Q: Which surface of the target does this antibody cover? The target is an N-acetyltransferase domain-containing protein from Deinococcus, possibly one domain of a longer chain, and the binder is a heavy-chain and light-chain variable pair.
Target: MLRRHWLTVMAGVGPDFLRLGIEEDGRLIGYTDLADLTRTSGEFGIALGDPAAWGQGRGTRAGRLMLAHAFGPLGLLEVRAEVHAPNARSHALMRRLGFVRAGEGEPDLYRGERVPVWRYHLTRDAFTF
Starting binder: VH: EVQLVQSGAEVKKPGASVKVSCKASGYTSTNYVIYWVRQAPGQGLEWIGEIRTSNGFTNFNEKFKSRATLTVDTSTSTAYLELSSLRSEDTAVYYCARGFLFAYWGQGTLVTVSS VL: DIQMTQSPSSLSASVGDRVTITCKASQNIIFLLAWFQQKPGKAPKGLIRSANVLESGVPSRFSGSGSGTDFTLTISSLQPEDFATYYCQQHYEPPYTFGQGTKVEIK

Structure prediction before any mutation:
Amino acid sequence: MLRRHWLTVMAGVGPDFLRLGIEEDGRLIGYTDLADLTRTSGEFGIALGDPAAWGQGRGTRAGRLMLAHAFGPLGLLEVRAEVHAPNARSHALMRRLGFVRAGEGEPDLYRGERVPVWRYHLTRDAFTF
Amino acid sequence: EVQLVQSGAEVKKPGASVKVSCKASGYTSTNYVIYWVRQAPGQGLEWIGEIRTSNGFTNFNEKFKSRATLTVDTSTSTAYLELSSLRSEDTAVYYCARGFLFAYWGQGTLVTVSS
Amino acid sequence: DIQMTQSPSSLSASVGDRVTITCKASQNIIFLLAWFQQKPGKAPKGLIRSANVLESGVPSRFSGSGSGTDFTLTISSLQPEDFATYYCQQHYEPPYTFGQGTKVEIK
Repeated sequence: MLRRHWLTVMAGVGPDFLRLGIEEDGRLIGYTDLADLTRTSGEFGIALGDPAAWGQGRGTRAGRLMLAHAFGPLGLLEVRAEVHAPNARSHALMRRLGFVRAGEGEPDLYRGERVPVWRYHLTRDAFTF
Repeated sequence: EVQLVQSGAEVKKPGASVKVSCKASGYTSTNYVIYWVRQAPGQGLEWIGEIRTSNGFTNFNEKFKSRATLTVDTSTSTAYLELSSLRSEDTAVYYCARGFLFAYWGQGTLVTVSS
Repeated sequence: DIQMTQSPSSLSASVGDRVTITCKASQNIIFLLAWFQQKPGKAPKGLIRSANVLESGVPSRFSGSGSGTDFTLTISSLQPEDFATYYCQQHYEPPYTFGQGTKVEIK
């Protein structure tokens, strides 16, 4: 099975925002983004739209490519992320990417219910491919 | 200042095991990755594998996966590479490294495997 | 496994020369390439990350370029302290393979 992912510019680029599409064999399977960008930090997000793509390592691969771009060409020193507490798959992804828990965020809607949000943090020196 | 200090040179016989240590200092984070790379005499560099200190996750070059064990003792900030079933072709300088794209390297540990 | 091929395997040059070393990946690795310098008896030292970003403390005579499969390390004016072996390494996917090295000798 081919596990290559390409990042392309999909939603637009602004001074504090970057979104890239995740493609596999020419097919768009999701998005990854960096929001609230400064010269040294940003907030990482990722979404795979096709449930069949989950559990195949695609999220980890795409996340590593975006983080490599963040810490390399963009020169960020740290990246944060937020995950809804019930989203076990996203928590596992954060750990595989090397993020560590850094606290709790404001409660937010998840599938129509207000749930706790966990904050995650990753420094450039802690990032690995 | 970040420093990686490795254990001293080792001489081993074929079939034995070796355990190389890599002590990190000058860095307060407990979330980092230690990479292991080796270099046989007169040869190029070969990535062995890596371990993340915060969760123990490892990734290996398949060539070494069956014989290599990576561990970390967080209380001493020391990572270990253990390589078993040694052969003469395992004679090499073994390096640990850390940081984005292998920014910091240990001094190397010569392991000599001979009869 | 992604094979990294460097050219040349060795070269001799004079102080002040422009030196170019190439690295070719067996598949597209986008920008996920680093360059290292290794002097005899020493650990490797990072020079360039992400194909073209100089590591801190690296002299500006060093530069990197390229993307995809073809990458270049350039020393614009060779100095006596640049006598070393140079390696490229891909970080696109494990195993994170190195090129075979290029030995630079100063005449």

A: It covers a patch built from a helix and the turn after it (L65 to P73), the stretch around G98 and V100, and the segment from T123 to F129. The patch is partly greasy, with F71, F127 and F129, and partly charged, with R124 and D125. At the start, the heavy chain lies over G98, V100 and T128, its third loop reaches F71 and F129, and the light chain sits by A68, R61 and F129. Residues are numbered straight along each chain. Everything said here about structure or binding is a computer prediction; none of it has been measured.

Q: If heavy-chain S54T were adopted, would it be worth keeping for binding?

A: Not especially; predicted binding barely changes, so S54 stays. This residue is in the second heavy-chain loop, where it only grazes the target's V100, and T54 does the same. Heavy-chain F57 loses its contact with R95 and R96, and light-chain Y92 loses L65, with no clear predicted cost. Serine and threonine are both small and carry a hydroxyl, which probably explains the small effect.

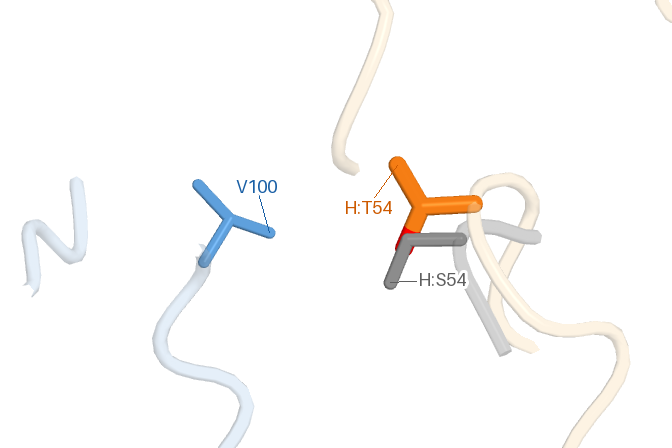
Close-up of heavy-chain S54T, with the old side chain in gray, the new one in orange and the target's V100 in blue. Each close-up shows one of several predicted models, with close polar atoms joined by dashes; the text goes by what most predictions agree on, which may be fewer bonds.

Q: For the heavy-chain F57M variant, which way does binding move?

A: In neither direction, according to the prediction, and F57 is retained. F57, also in the second loop, rests against the target's R95 and R96. M57 keeps R95 but gives up R96, while heavy-chain Y35 gains a hydrogen bond to the backbone of F127. Methionine is still a sizeable, greasy side chain, so it may be a fair stand-in for phenylalanine here.

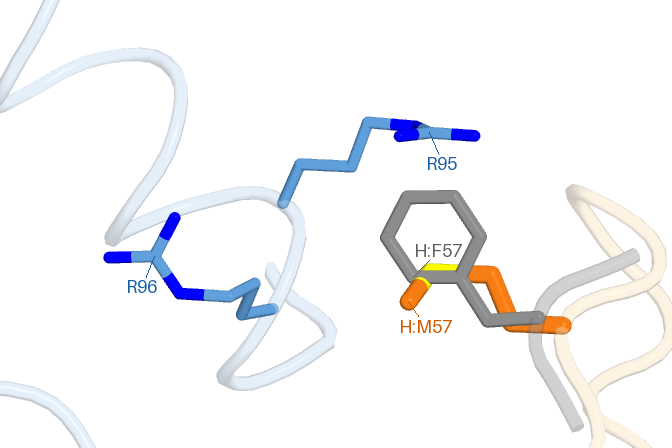
Close-up of heavy-chain F57M beside the target's R95 and R96.

Q: Would the heavy-chain N31F+L101R variant bind better or worse than the best design so far?

A: Far worse, by prediction, so neither change is kept. N31, in the first heavy-chain loop, hydrogen-bonds to the backbone of the target's G98 and lies against V100. L101, in the third loop, covers F129. The model can't place F31 or R101 with confidence, so their new contacts can't be read. One possible reason is that phenylalanine can't replace asparagine's hydrogen bond, but the changes came together and the blame can't be divided.

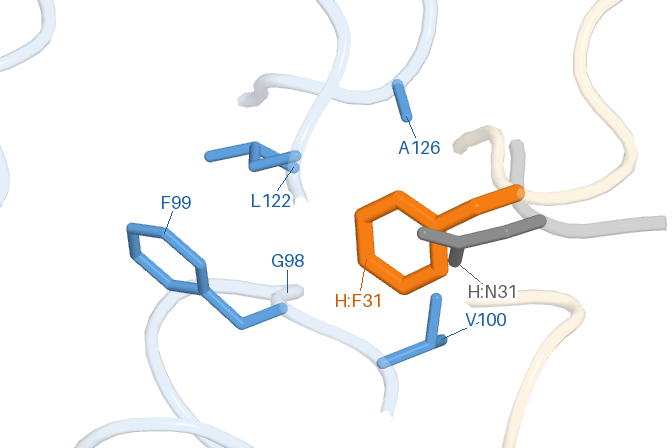
Close-up of heavy-chain N31F, laid onto the earlier design's pose, near the target's G98, F99, V100, L122 and A126.

Q: Does heavy-chain L101G compromise recognition of the target?

A: No, recognition is predicted to improve, and G101 joins the best design so far. L101 had covered the target's F129; glycine, with no side chain, makes no steady contact. Light-chain Y92 now lies against F129 instead. Some contacts disappear: heavy-chain E50 with T128, heavy-chain F57 with R95, and Y92 with L65. Perhaps removing the leucine makes room for the tyrosine at F129.

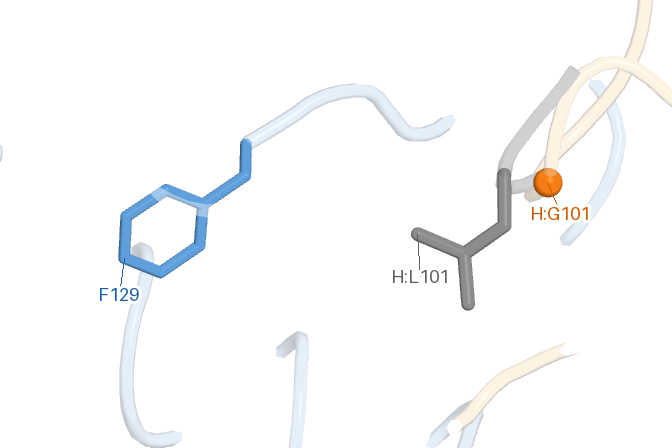
Close-up of heavy-chain L101G beside the target's F129.

Q: With G101 in place, would heavy-chain Y32F be worth keeping?

A: Not especially; binding is expected to stay about where it was, and Y32 remains. This first-loop residue lightly meets the target's D125 and A126, and F32 does just the same. The two side chains differ only by a hydroxyl, which seems to contribute little at this position.

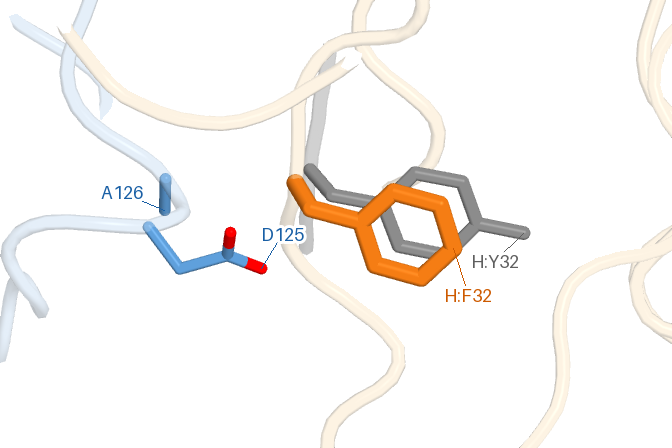
Close-up of heavy-chain Y32F near the target's D125 and A126.

Q: For the heavy-chain F100Y variant, is there any change in binding, and in which direction?

A: No directional change is predicted, so F100 stays. From the third loop, F100 sits among the target's F71, R124 and F127. Y100 keeps all of these and adds A68. Elsewhere, heavy-chain N31 gains A126, Y32 gains D125 and E50 gains a hydrogen bond to T128, while light-chain Y92 lets go of F129. Both residues offer an aromatic ring, which is probably why they look interchangeable.

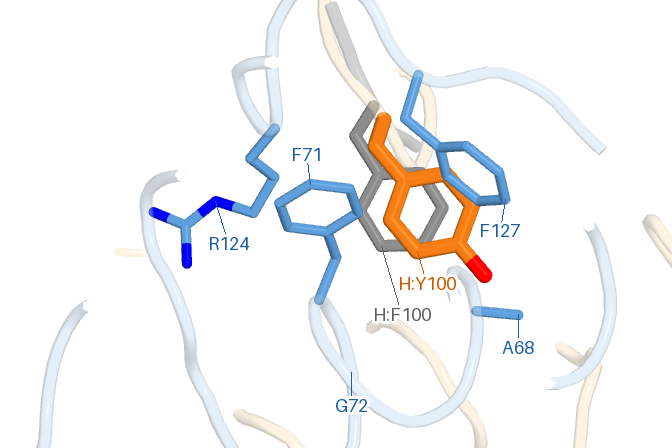
Close-up of heavy-chain F100Y among the target's A68, F71, G72, R124 and F127.

Q: Is the heavy-chain Y35W variant better or worse than the best design so far?

A: Worse, according to the model, and Y35 is kept. Y35, at the end of the first loop, hydrogen-bonds to the target's T128 and rests against it. W35 only brushes T128. New contacts appear, from heavy-chain N31 to A126 and from N55 to the backbone of R95, but they don't appear to make up for it. Tryptophan is bulkier and lacks tyrosine's hydroxyl, a likely reason for the lost hydrogen bond.

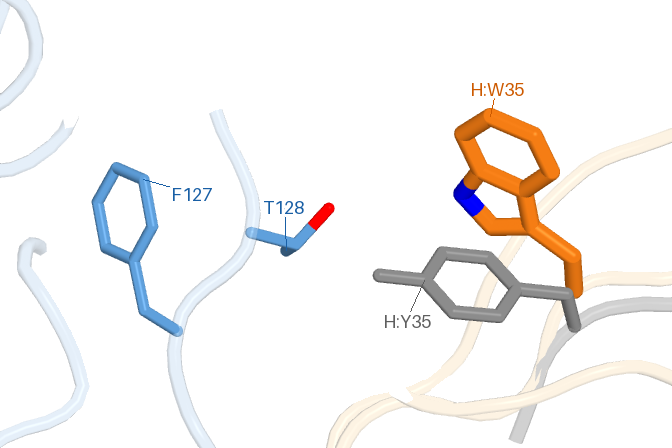
Close-up of heavy-chain Y35W near the target's F127 and T128.

Q: Does light-chain L32D compromise recognition?

A: Yes, recognition is predicted to suffer, and L32 stays. This residue, in the first light-chain loop, lies against the target's F129, and D32 still does. Nearby, though, light-chain Y92 loses its packing with both R61 and F129. On the heavy chain, N31 gains A126, E50 gains T128 and F100 gains F129. A charged aspartate is probably a poorer partner for an aromatic ring than a greasy leucine.

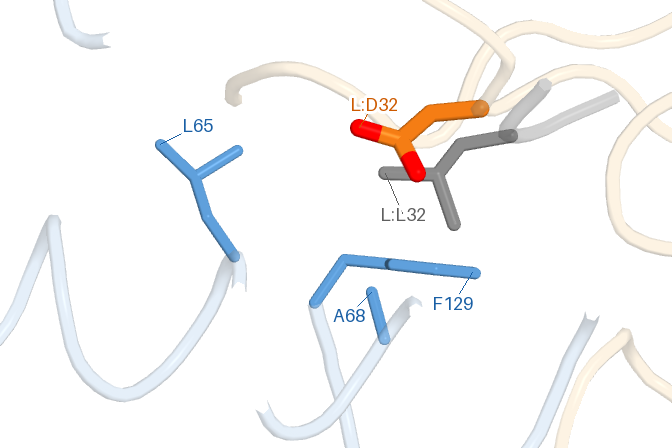
Close-up of light-chain L32D near the target's L65, A68 and F129.

Q: If light-chain P94K were adopted, would it be worth keeping?

A: Yes, binding is predicted to improve by a wide margin, and K94 is carried forward along with G101. P94, in the third light-chain loop, has no steady contact with the target; K94 lightly reaches T128 and F129. In addition, heavy-chain Y32 settles against D125 and light-chain Y96 forms a hydrogen bond to T128. Lysine is longer and more polar than proline, which may help, but such modest contacts don't fully explain so large a gain.

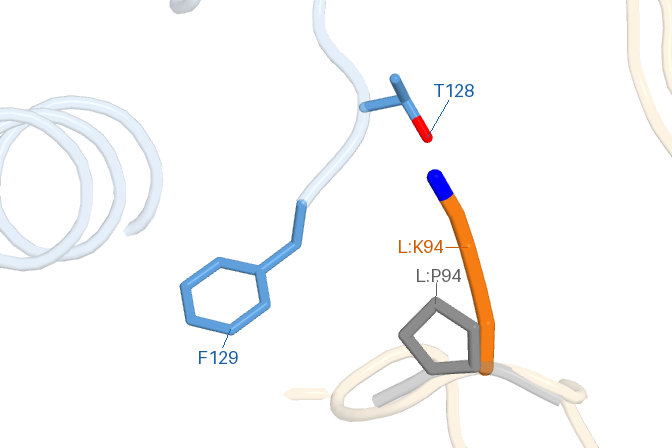
Close-up of light-chain P94K near the target's T128 and F129.

Q: For the heavy-chain N31E variant, which direction does binding take?

A: Downward, by prediction, so N31 remains. N31's hydrogen bond to the backbone of the target's G98 is gone. E31 instead lies against V100, H121 and T123, with hydrogen bonds to H121 and, through its own backbone, to T123. Heavy-chain V33 also gains D125 and A126. Against that, the hydrogen bonds from heavy-chain Y35 and light-chain Y96 to T128 vanish, and heavy-chain R52 leaves G98. Those losses may outweigh the new contacts, though the picture doesn't settle it.

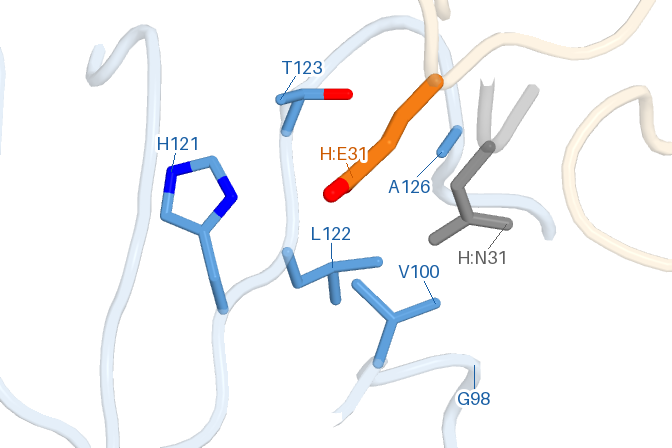
Close-up of heavy-chain N31E near the target's G98, V100, H121, L122, T123 and A126.

Q: Would the light-chain H91V+Y92Q variant bind better or worse than the best design so far?

A: Worse, the prediction says, and both original residues stay. These are neighbors in the third light-chain loop. H91 only skims the target's F129, and V91 sits more firmly against it. Y92 hydrogen-bonds to R61 and covers F129; Q92 loses both and merely meets R3. Heavy-chain E50 and F100 gain contacts, while heavy-chain Y32 loses D125 and light-chain R49 loses R124. The missing aromatic ring at 92 is a plausible cause, but the pair can't be separated.

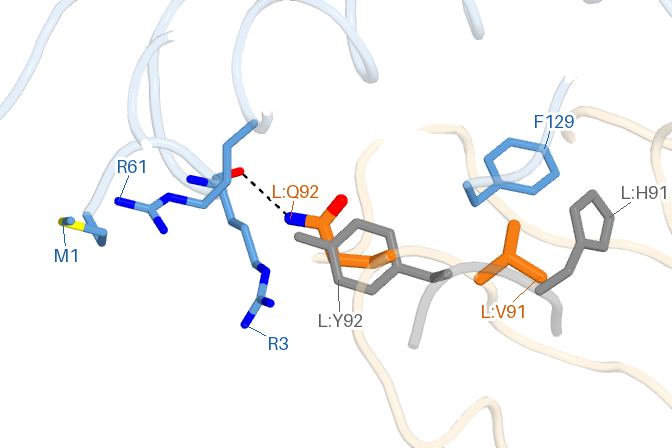
Close-up of light-chain H91V+Y92Q near the target's M1, R3, R61 and F129.

Q: Does heavy-chain R52K+light-chain I30S compromise recognition?

A: Yes, severely, according to the model, and neither change is kept. R52, in the second heavy-chain loop, lies against the target's G98 and hydrogen-bonds to the backbone of A126. K52 only skims G98 and T128. I30, in the first light-chain loop, lightly meets L65, and S30 meets nothing steadily. The hydrogen bonds from heavy-chain N31 to G98 and from Y35 to T128 also go, despite new contacts at V33 and F100. Lysine keeps arginine's positive charge, so charge alone may not be enough at 52, though I30S could share the blame.

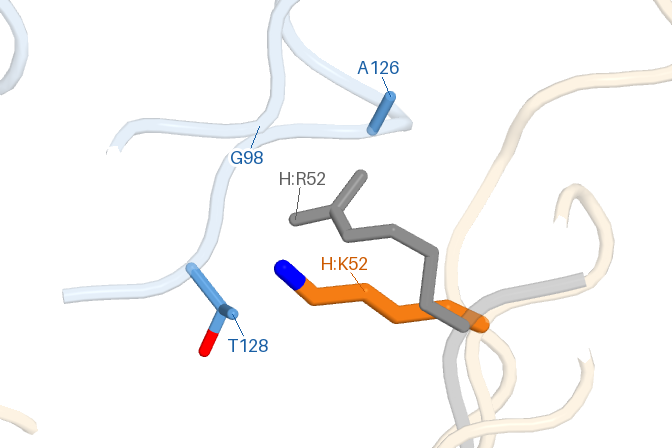
Close-up of heavy-chain R52K near the target's G98, A126 and T128.

Q: Would heavy-chain E50R+F100M be worth keeping?

A: No, binding is predicted to decline sharply, and E50 and F100 stay. E50, in the second loop, lightly meets the target's T128. R50 gains hydrogen bonds to T128 and the backbone of F129, but it also comes close to R64, another positive charge. M100 keeps F100's contacts with F71, R124 and F127. On the light chain, Y92 loses its hydrogen bond to R61 and Y96 its bond to T128. Repulsion between R50 and R64 may contribute, but the two changes weren't tried apart.

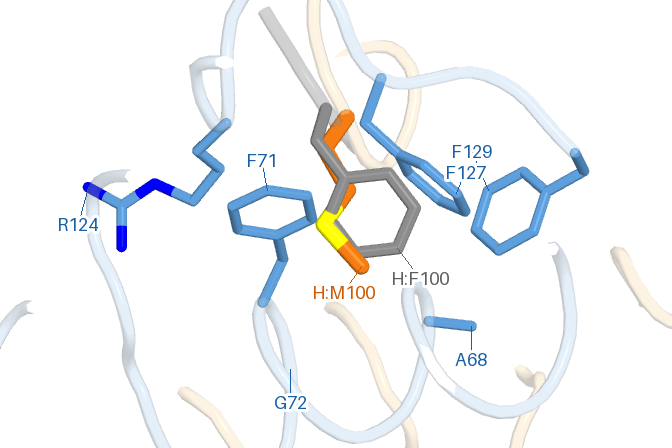
Close-up of heavy-chain F100M among the target's A68, F71, G72, R124, F127 and F129.

Q: For the heavy-chain R98K+light-chain K94L variant, which way does binding go?

A: Downward, by prediction, so R98 and K94 are retained. R98, at the base of the third heavy-chain loop, forms a salt bridge with the target's D125 and lies against it. K98 keeps the salt bridge but not the packing. L94 loses K94's light contact with T128 and F129. Heavy-chain Y35 now rests against T128, while Y32 leaves D125. Leucine can't supply lysine's charge, which may matter, but either change could be responsible.

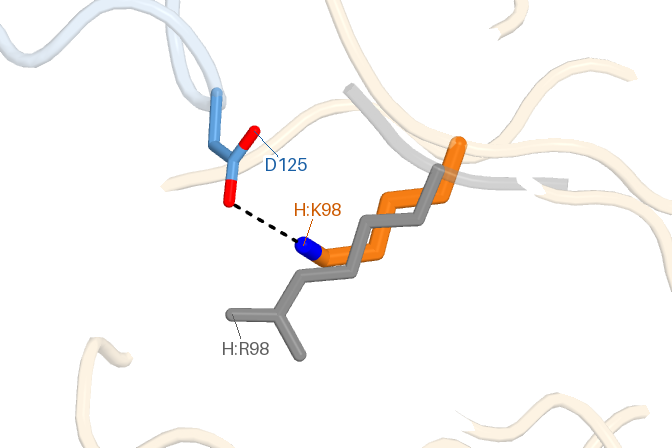
Close-up of heavy-chain R98K beside the target's D125.

Q: Is the light-chain Y92F variant better or worse than the best design so far?

A: Neither; the two are predicted to bind about equally, and Y92 stays. F92 gives up the hydrogen bond to the target's R61 but still covers F129. The aromatic ring probably matters more here than the hydroxyl.

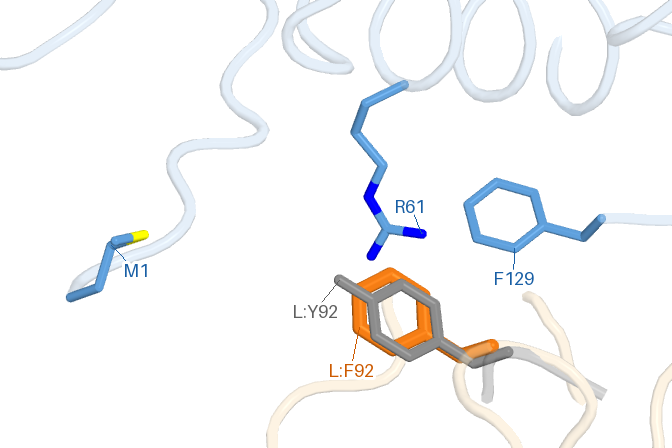
Close-up of light-chain Y92F near the target's M1, R61 and F129.

Q: Does heavy-chain A103P+light-chain H91Q compromise recognition?

A: No, recognition is predicted to improve, and both changes are adopted. A103, late in the third heavy-chain loop, has no steady contact, whereas P103 lies against the target's R124. Q91 skims F129 much as H91 did. Heavy-chain N31 gains A126, and V33 gains A126 plus a backbone-to-backbone hydrogen bond with D125. Proline's larger side chain may help it reach R124, but the gain belongs to the pair.

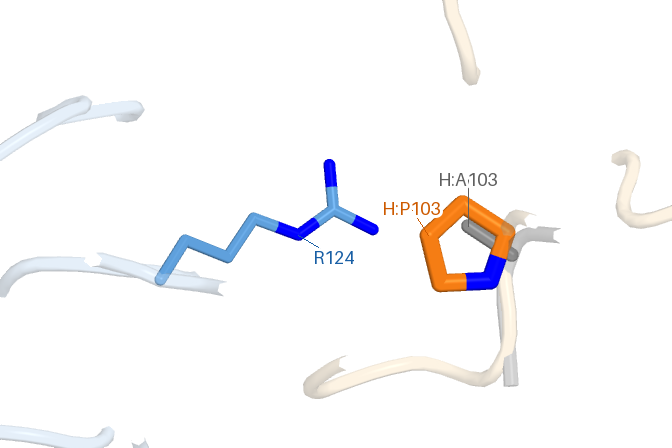
Close-up of heavy-chain A103P beside the target's R124.

Q: Where does that leave the overall best design?

A: It is this last variant, carrying heavy-chain L101G and A103P with light-chain P94K and H91Q. It is predicted to bind far better than the start, with a confidently modelled interface.
Final binder: VH: EVQLVQSGAEVKKPGASVKVSCKASGYTSTNYVIYWVRQAPGQGLEWIGEIRTSNGFTNFNEKFKSRATLTVDTSTSTAYLELSSLRSEDTAVYYCARGFGFPYWGQGTLVTVSS VL: DIQMTQSPSSLSASVGDRVTITCKASQNIIFLLAWFQQKPGKAPKGLIRSANVLESGVPSRFSGSGSGTDFTLTISSLQPEDFATYYCQQQYEKPYTFGQGTKVEIK

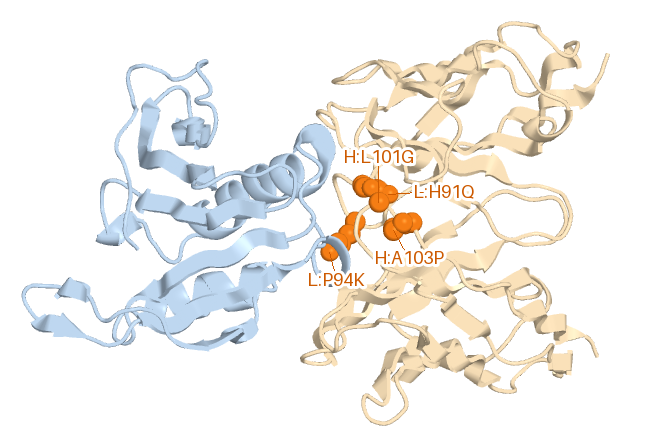
The whole final complex, with the target in pale blue, the binder in pale orange and the side chains that differ from the start as orange spheres.

Q: So what does this target want from a binder?

A: The predictions favor an aromatic ring at heavy-chain 100, set among F71, R124 and F127; phenylalanine and tyrosine do equally well. They favor tyrosine over tryptophan at heavy-chain 35, facing T128, and asparagine over glutamate at 31, by G98. Arginine looks preferable at heavy-chain 52 and 98, though lysine was tried at each only alongside another change.

Around F129, glycine beats leucine at heavy-chain 101, light-chain 32 should stay greasy, and light-chain 92 wants an aromatic ring, with or without a hydroxyl. Lysine at light-chain 94 is strongly favored over proline, for reasons the contacts only partly show.

The things to avoid are an acid at heavy-chain 31 or light-chain 32 and, more tentatively, an arginine at heavy-chain 50, near R64. Heavy-chain 32, 54 and 57 tolerate the close substitutions tried, so they offer little predicted gain from such swaps.